The target was the tail assembly chaperone from Leucobacter.

Target sequence: MTETTRTKSAKKPADHKPANTATVKVKYAGAEFEVPVGAASSARLLRLLEKNAIAAAIERLIGDDGYDRLLDAIEDGFGTDDMEKVAEFLGKALEAAGAKN

Starting nanobody, numbered sequentially along the chain: QVQLVESGGGLVQAGGSLRLSCAASGYISKIFQMGWYRQAPGKERELVAGIIWSSDATYYADSVKGRFTISRDNAKNTVYLQMNSLKPEDTAVYYCAASLYDYAGMFYWGQGTQVTVSS

Predicted complex (target, then binder):
């Protein structure tokens, strides 16, 4: 069959393409998060780090939903969503994603 | 509250090496990251490398990747920049900078140290 007659909703490129990035799992505060491998090489992420835009950097790594899950996990585990804990996660995520020379 | 003091600059031939040091003192418990920036005459200050204070995560500008290494010693108060395979284009004043967990941008800056690479 060259092509089935199935009713294709918009052929999403993601349905038929390999992932553009692999991910690595990062455990923090009792939860797990998937972080793109090689994210530390992103020029857009680098600009966020230069600006010390910690929340935006995390959202770029794990998405808005992932960030909400992170805040919930931190609050559950430590009693508050302290910025120190959020920043600690960012450091671990970058290390896991290959942020090394 | 945080004082940053750079050292290790100087004159070096192209292809040579230098090691910069940045000693941090004061209330360093709120530092999130430290980095090296440089400014050549007539140019904007630009990132060279950074290191996350609480982890081993590092990042580099493309122009220095593979040649420069940022590191932090076990005493935790000093950050280093090992600069290898130096080029005349690396000539600049090099500044140490630090950011805090809860403030935008690099908040503390050193006075800078001159690096001059001759051809």
């Amino acid at each position: 069959m060259t092509e089935t007659t199935r009713t294709k909703s918009a052929k999403k490129p993601a349905d038929h393409k390999p992932a553009n990035t692999a991910t690595v799992k990062v455990k923090y505060a009792g939860a797990e998060f998937e972080v793109p491998v090689g994210a530390a090489s992103s020029a857009r992420l680098l600009r966020l780090l230069e600006k010390n835009a910690i929340a935006a950097a995390i959202e770029r790594l794990i998405g808005d939903d992932g960030y909400d899950r992170l805040l919930d996990a931190i609050e559950d585990g430590f009693g508050t969503d302290d910025m120190e804990k959020v920043a600690e996660f960012l450091g671990k995520a970058l290390e896991a994603a290959g942020a090394k020379n | 509250q945080v004082q940053l003091v750079e050292s290790g600059g100087g004159l070096v031939q192209a292809g040579g090496s230098l090691r910069l040091s940045c000693a941090a003192s004061g209330y360093i418990s709120k530092i999130f990251q430290m980095g090296w920036y440089r400014q050549a005459p007539g140019k904007e200050r630009e990132l060279v490398a950074g290191i996350i204070w609480s982890s081993d995560a590092t990042y580099y500008a493309d122009s220095v990747k593979g040649r420069f290494t940022i590191s932090r010693d076990n005493a935790k108060n000093t950050v280093y920049l090992q600069m290898n395979s130096l080029k005349p284009e690396d000539t600049a004043v090099y500044y140490c900078a630090a950011s805090l967990y809860d403030y935008a941008g690099m908040f503390y800056w050193g006075q800078g140290t001159q690096v001059t690479v001759s051809s």

All structures and outcomes here were computed, with each effect judged from a prediction model's rating of the interface and nothing measured in a lab.

## Mutant 1: S55G and A57S

Both swaps fell in the binder's CDR2 loop, where S55 rested against target G91 and A57 against target L94 and E95. The result was a large predicted loss, so the starting design remained the parent. The mutant could not be placed on the target with confidence. Glycine may have loosened the loop, or polar serine may have suited the target leucine poorly, but the two effects were not separated.

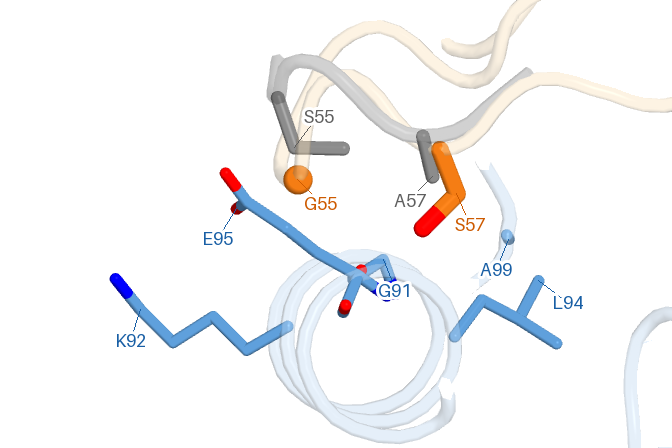
S55G and A57S laid onto the parent's pose near target G91, L94 and E95, with old side chains gray, new ones orange and target residues blue. Only one of the repeated predictions is pictured each time, with dashes for its possible hydrogen bonds; the text goes by what most predictions agree on, which may be fewer bonds.

## Mutant 2: L100Y

In CDR3, binder L100 formed a hydrogen bond to target N52 through its backbone. Swapping it for tyrosine was computed to be favorable, and this mutant became the parent. Y100 made the same bond and no new contact, so the contacts did not explain the gain. The aromatic ring may have helped shape the loop.

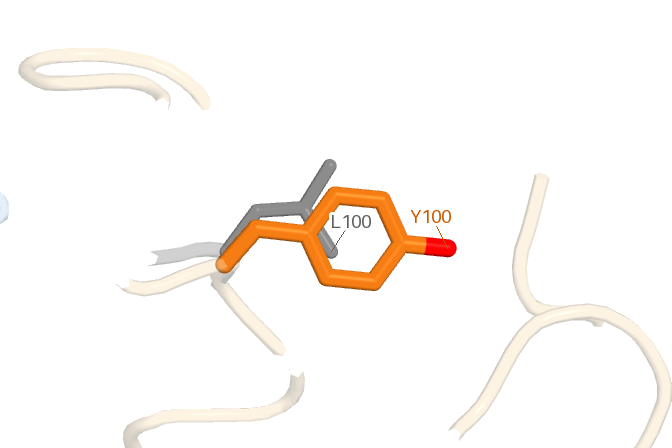
L100Y, with no target residue near enough to be drawn.

## Mutant 3: Y101S and F107M

Two CDR3 aromatics were swapped together: Y101, which lay against target M83, E84 and A87, and F107, which covered target E50, K51 and N52. A large predicted loss followed, and neither swap was kept. No reliable pose emerged. Serine is far smaller than tyrosine and methionine lacks a flat ring, so packing probably suffered at one or both sites.

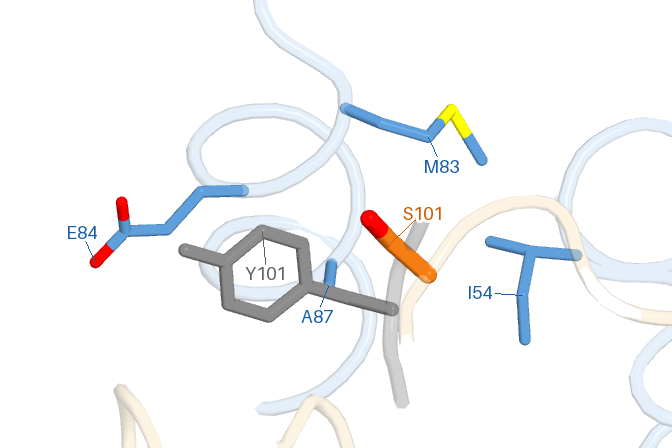
Y101S beside target I54, M83, E84 and A87.

## Mutant 4: F32M and T58I

F32, in CDR1, sat on a hydrophobic patch formed by target I54, A87 and L90, while binder T58 only grazed target A99 and K100. The pair was computed to be strongly unfavorable and was dropped. M32 reached the same patch and I58 still just brushed the target's tail, but binder Y103 lost its backbone hydrogen bond to target N52. Flexible methionine may have seated the binder less firmly than a ring, although T58I could also have contributed.

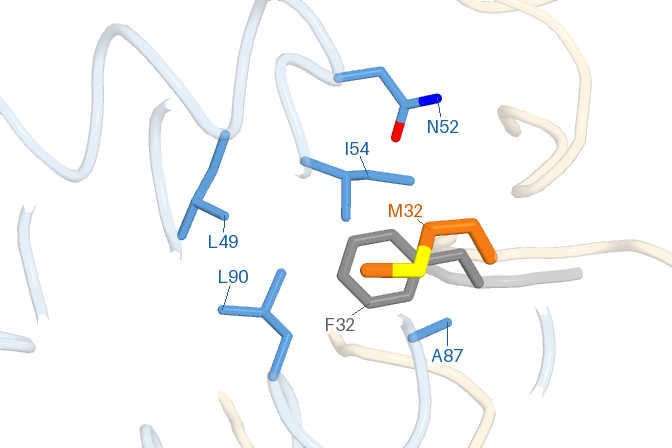
F32M among target L49, N52, I54, A87 and L90.

## Mutant 5: Y59F and Y103E

Binder Y59 leaned on target L46 and L49, and binder Y103 bonded to target N52 through its backbone. Together the swaps gave a predicted gain, and both entered the parent. F59 and E103 kept the contacts of the residues they replaced, leaving no visible cause. Phenylalanine is a reasonable partner for leucines, and a backbone bond can survive a change of side chain, but this mutant alone could not assign the credit.

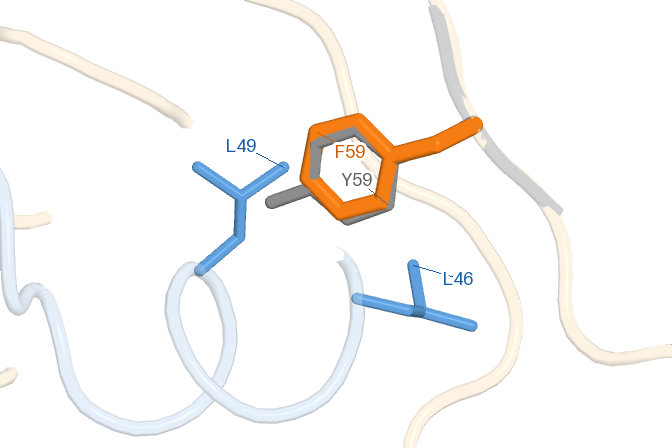
Y59F against target L46 and L49.

## Mutant 6: I52F and A104S

In the parent, I52 touched target L94, and A104 lay at the fringe of target K51 and N52. This mutant was discarded after a large predicted loss. Yet its contacts grew: F52 reached target L49, G91 and L94, while binder S104 and G105 both hydrogen-bonded to the backbone of target N52. The extra bulk or the new hydroxyl may have strained the fit, a reminder that added contacts need not improve an interface.

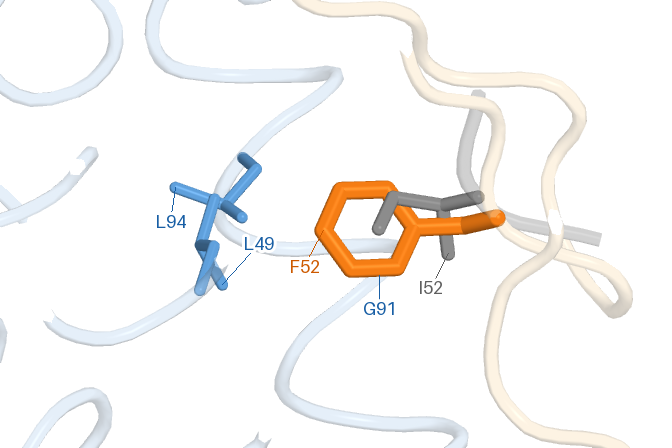
I52F near target L49, G91 and L94.

## Mutant 7: E103Y

This swap restored tyrosine at binder position 103, where glutamate had a backbone hydrogen bond to target N52. It was computed to be unfavorable, and E103 stayed. The bond persisted with tyrosine, so direct contacts offered no explanation. As a lone swap, however, it showed that glutamate was preferred in this parent, perhaps through longer-range electrostatics or better solvation.

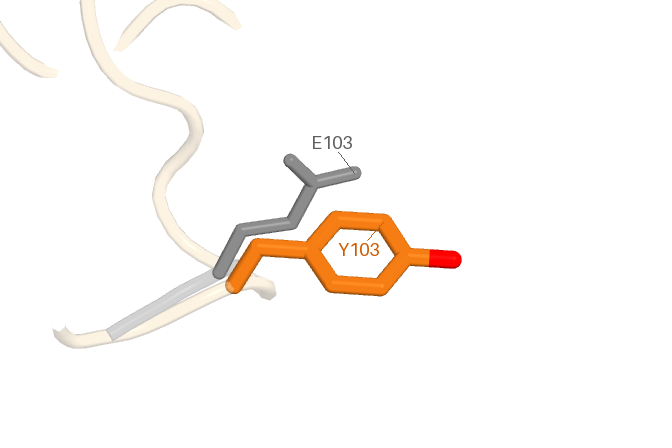
E103Y, with no target residue within drawing distance.

## Mutant 8: F107K

Lysine replaced the binder ring that lay across target E50, K51 and N52. The predicted loss was large, and the parent kept F107. K107 found no lasting contact with the target. Binder Y37 gained a hydrogen bond to the backbone of target E50, while binder S55 came away from target E95. This stretch of the target, though polar, apparently favored a broad face to pack against over a positive charge.

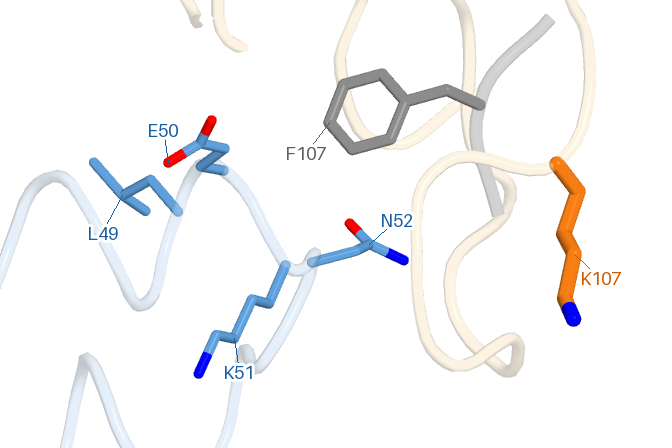
F107K beside target L49, E50, K51 and N52.

## Mutant 9: Q33S and A104S

Binder Q33 hydrogen-bonded to both target N52 and the backbone of target L49, whereas binder A104 only skimmed target K51 and N52. The two serines were computed to be highly unfavorable and were not carried forward. S33 made no steady contact, S104 bonded to the backbone of target N52, and binder S55 lost its packing against target E95. Serine was probably too short to replace glutamine's bonds, although A104S was never tested alone and may have shared the blame.

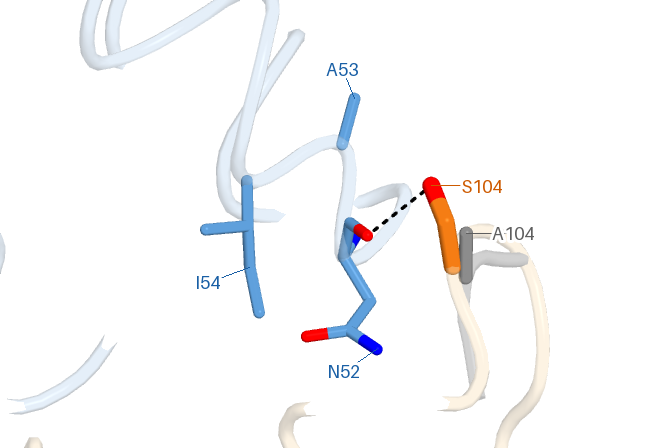
A104S next to target N52, A53 and I54.

## Mutant 10: S55A and F59Y

In this parent, S55 hydrogen-bonded to the backbone of target G91 and touched both G91 and E95, while F59 rested on target L46 and L49. A predicted gain made this mutant the new parent. A55 kept only the packing against G91, Y59 met the same leucines, and binder D56 now packed against target E95. The serine's hydrogen bond was evidently dispensable. A methyl group may have suited the helix surface left open by glycine, but the restored tyrosine could also have helped.

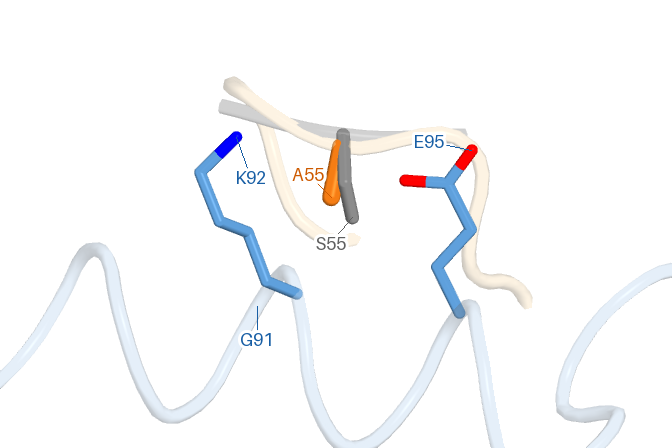
S55A facing target G91, K92 and E95.

## Mutant 11: Q33Y

Tyrosine took the place of the binder glutamine that bridged target N52 and the backbone of target L49. This single swap brought a large predicted loss, so Q33 was retained. The prediction gave no trustworthy pose. A bulky ring probably could not reproduce the hydrogen bonds of a slender amide in the same space.

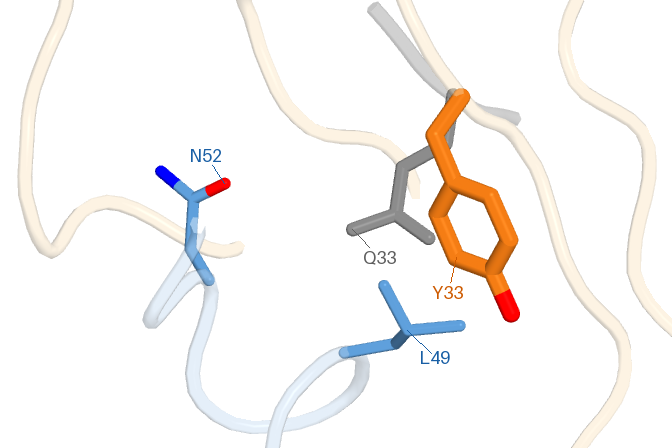
Q33Y near target L49 and N52.

## Mutant 12: F32L and Y59W

Binder F32 contacted target I54, A87 and L90, and binder Y59 contacted target L46 and L49. The combination was computed to be unfavorable, leaving the parent unchanged. L32 held on to I54 and L90 but no longer reached A87, W59 kept both leucines, and binder G105 added a backbone hydrogen bond with target N52. Leucine may have underfilled the patch, though a cost from the larger tryptophan could not be excluded.

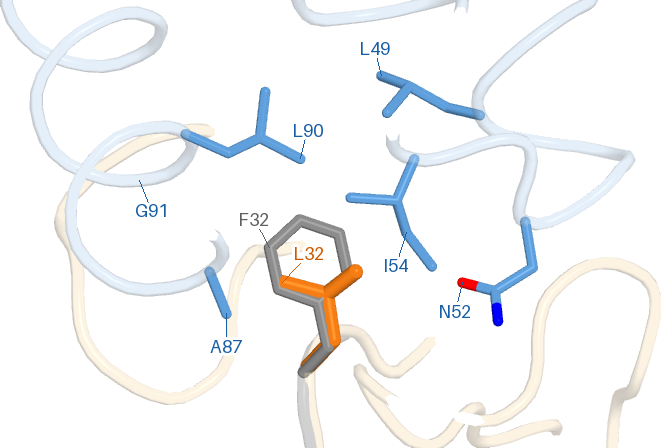
F32L among target residues including I54, A87 and L90.

## Mutant 13: D56R and T58F

Binder D56 packed against target E95 and bonded to it through the backbone, which put two negative charges close together. Binder T58 made hydrogen bonds to the backbone of target A99. The swaps were computed to be roughly neutral and were not adopted.

R56 removed the like-charge pairing but only brushed target E95 and A99. F58 kept the backbone-to-backbone bond and lay against target K100 and N101, while binder Y60 and I70 gained hydrogen bonds to N101. Gains and losses may have canceled, or contacts at the target's very end may have been worth little.

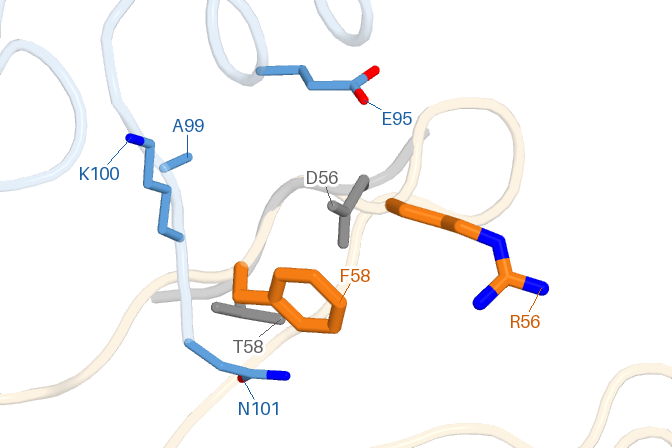
D56R and T58F alongside target E95, A99, K100 and N101.

## Mutant 14: S54A and F107N

Binder S54 had no stable contact with the target, whereas binder F107 spanned target E50, K51 and N52. The outcome was a large predicted loss, and the parent stood. Neither A54 nor N107 engaged the target steadily, and binder D56 stopped packing against target E95. Removal of the ring was the likelier cause, since F107K alone had also been very costly.

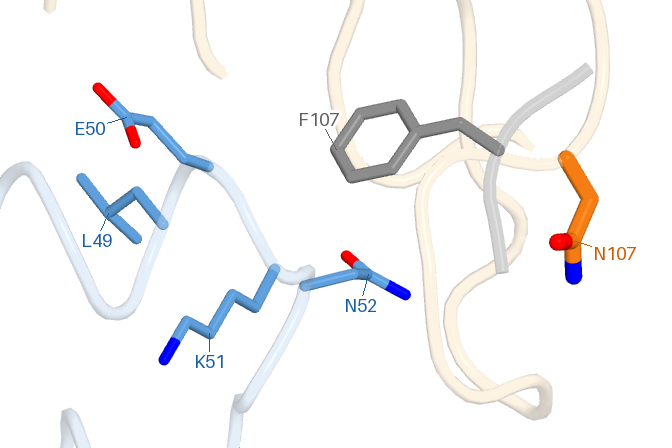
F107N beside target L49, E50, K51 and N52.

## Mutant 15: F32W and Y101M

These binder rings shared target A87, with F32 also touching target I54 and L90, and Y101 target M83 and E84. Swapping both was computed to be strongly unfavorable, and the mutant was set aside. Without a confident placement, its contacts could not be read. Tryptophan may have overfilled the patch, or methionine may have covered the helix less well than tyrosine.

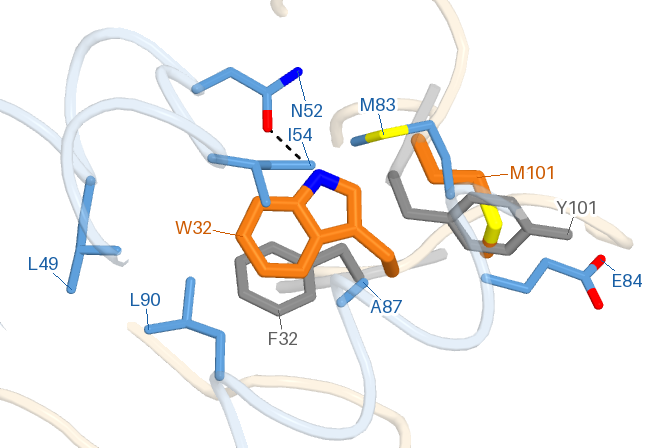
F32W and Y101M near target I54, M83, E84, A87 and L90.

## Mutant 16: A57L and Y100T

Binder A57 nestled against target L94 and E95, and the backbone of binder Y100 bonded to target N52. Neither swap was kept, as the pair gave a large predicted loss. T100 preserved its bond, and binder G105 gained one to the same asparagine. L57 touched target L94 and A99, but binder I52 came off L94 and binder D56 moved away from target E95. The larger leucine may have wedged CDR2 off the helix, and threonine may also have forfeited the earlier benefit of Y100.

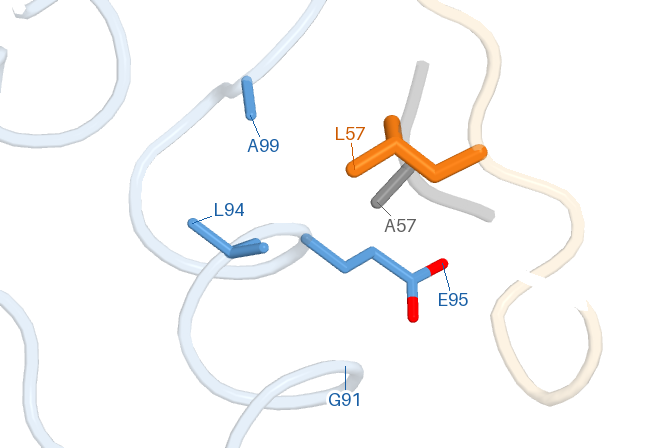
A57L against target G91, L94, E95 and A99.

## Mutant 17: F32Y and I52V

One swap added a hydroxyl to the binder ring on target I54, A87 and L90, and the other shortened the binder side chain on target L94. They were computed to be very unfavorable, and the parent was retained. Y32 met the same residues, but V52 barely reached target G91 and L94, and binder D56 drew away from target E95. A hydroxyl in nonpolar surroundings, thinner packing on L94, or both could have been responsible.

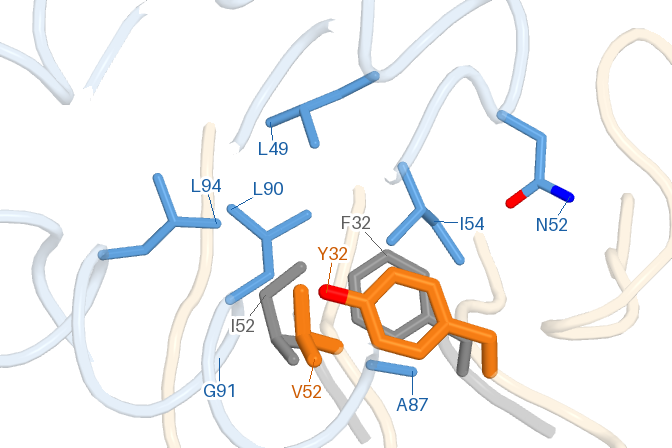
F32Y and I52V amid target I54, A87, L90, G91 and L94.

## What the predictions favored

The best design was mutant 10, a large predicted gain over the start with a confidently modelled interface. It carried S55A, L100Y and Y103E, with position 59 back at tyrosine.

Final sequence: QVQLVESGGGLVQAGGSLRLSCAASGYISKIFQMGWYRQAPGKERELVAGIIWSADATYYADSVKGRFTISRDNAKNTVYLQMNSLKPEDTAVYYCAASYYDEAGMFYWGQGTQVTVSS

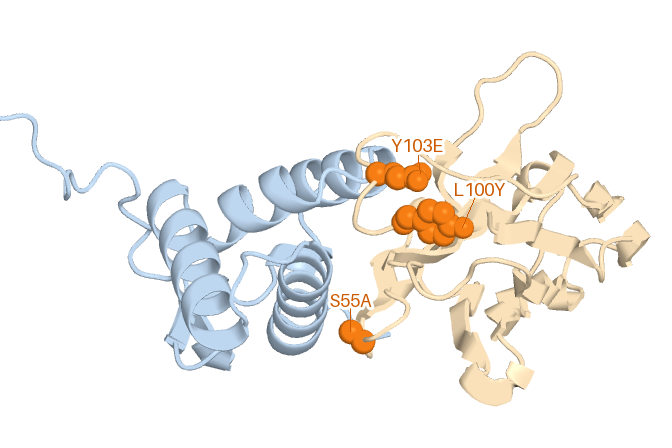
The final complex, with the target pale blue, the binder pale orange and side chains that differ from the start as orange spheres.

The predictions favored a binder that surrounded target N52 with hydrogen bonds, from Q33, S99 and the backbones of Y100 and E103. Around this polar center they favored aromatic packing: F107 over target E50 to N52, F32 on target I54, A87 and L90, Y101 on target M83, E84 and A87, and tyrosine or phenylalanine at 59 on target L46 and L49. Single swaps supported Q33 and F107 directly, whereas the evidence for positions 32, 59 and 101 came from pairs.

Along the target helix at G91, L94 and E95, the preferred CDR2 had small alanines at 55 and 57 and isoleucine at 52, again judged from paired swaps. Tyrosine at binder position 100 and glutamate at 103 were also favored, although their contacts did not show why.

The changes to avoid, by these predictions, were replacing binder Q33, removing the rings at 101 or 107, altering F32 even conservatively, and resizing I52 or A57. Both mutants containing A104S also fared badly despite an added hydrogen bond, so preserving the existing fit appeared to matter more than gaining contacts.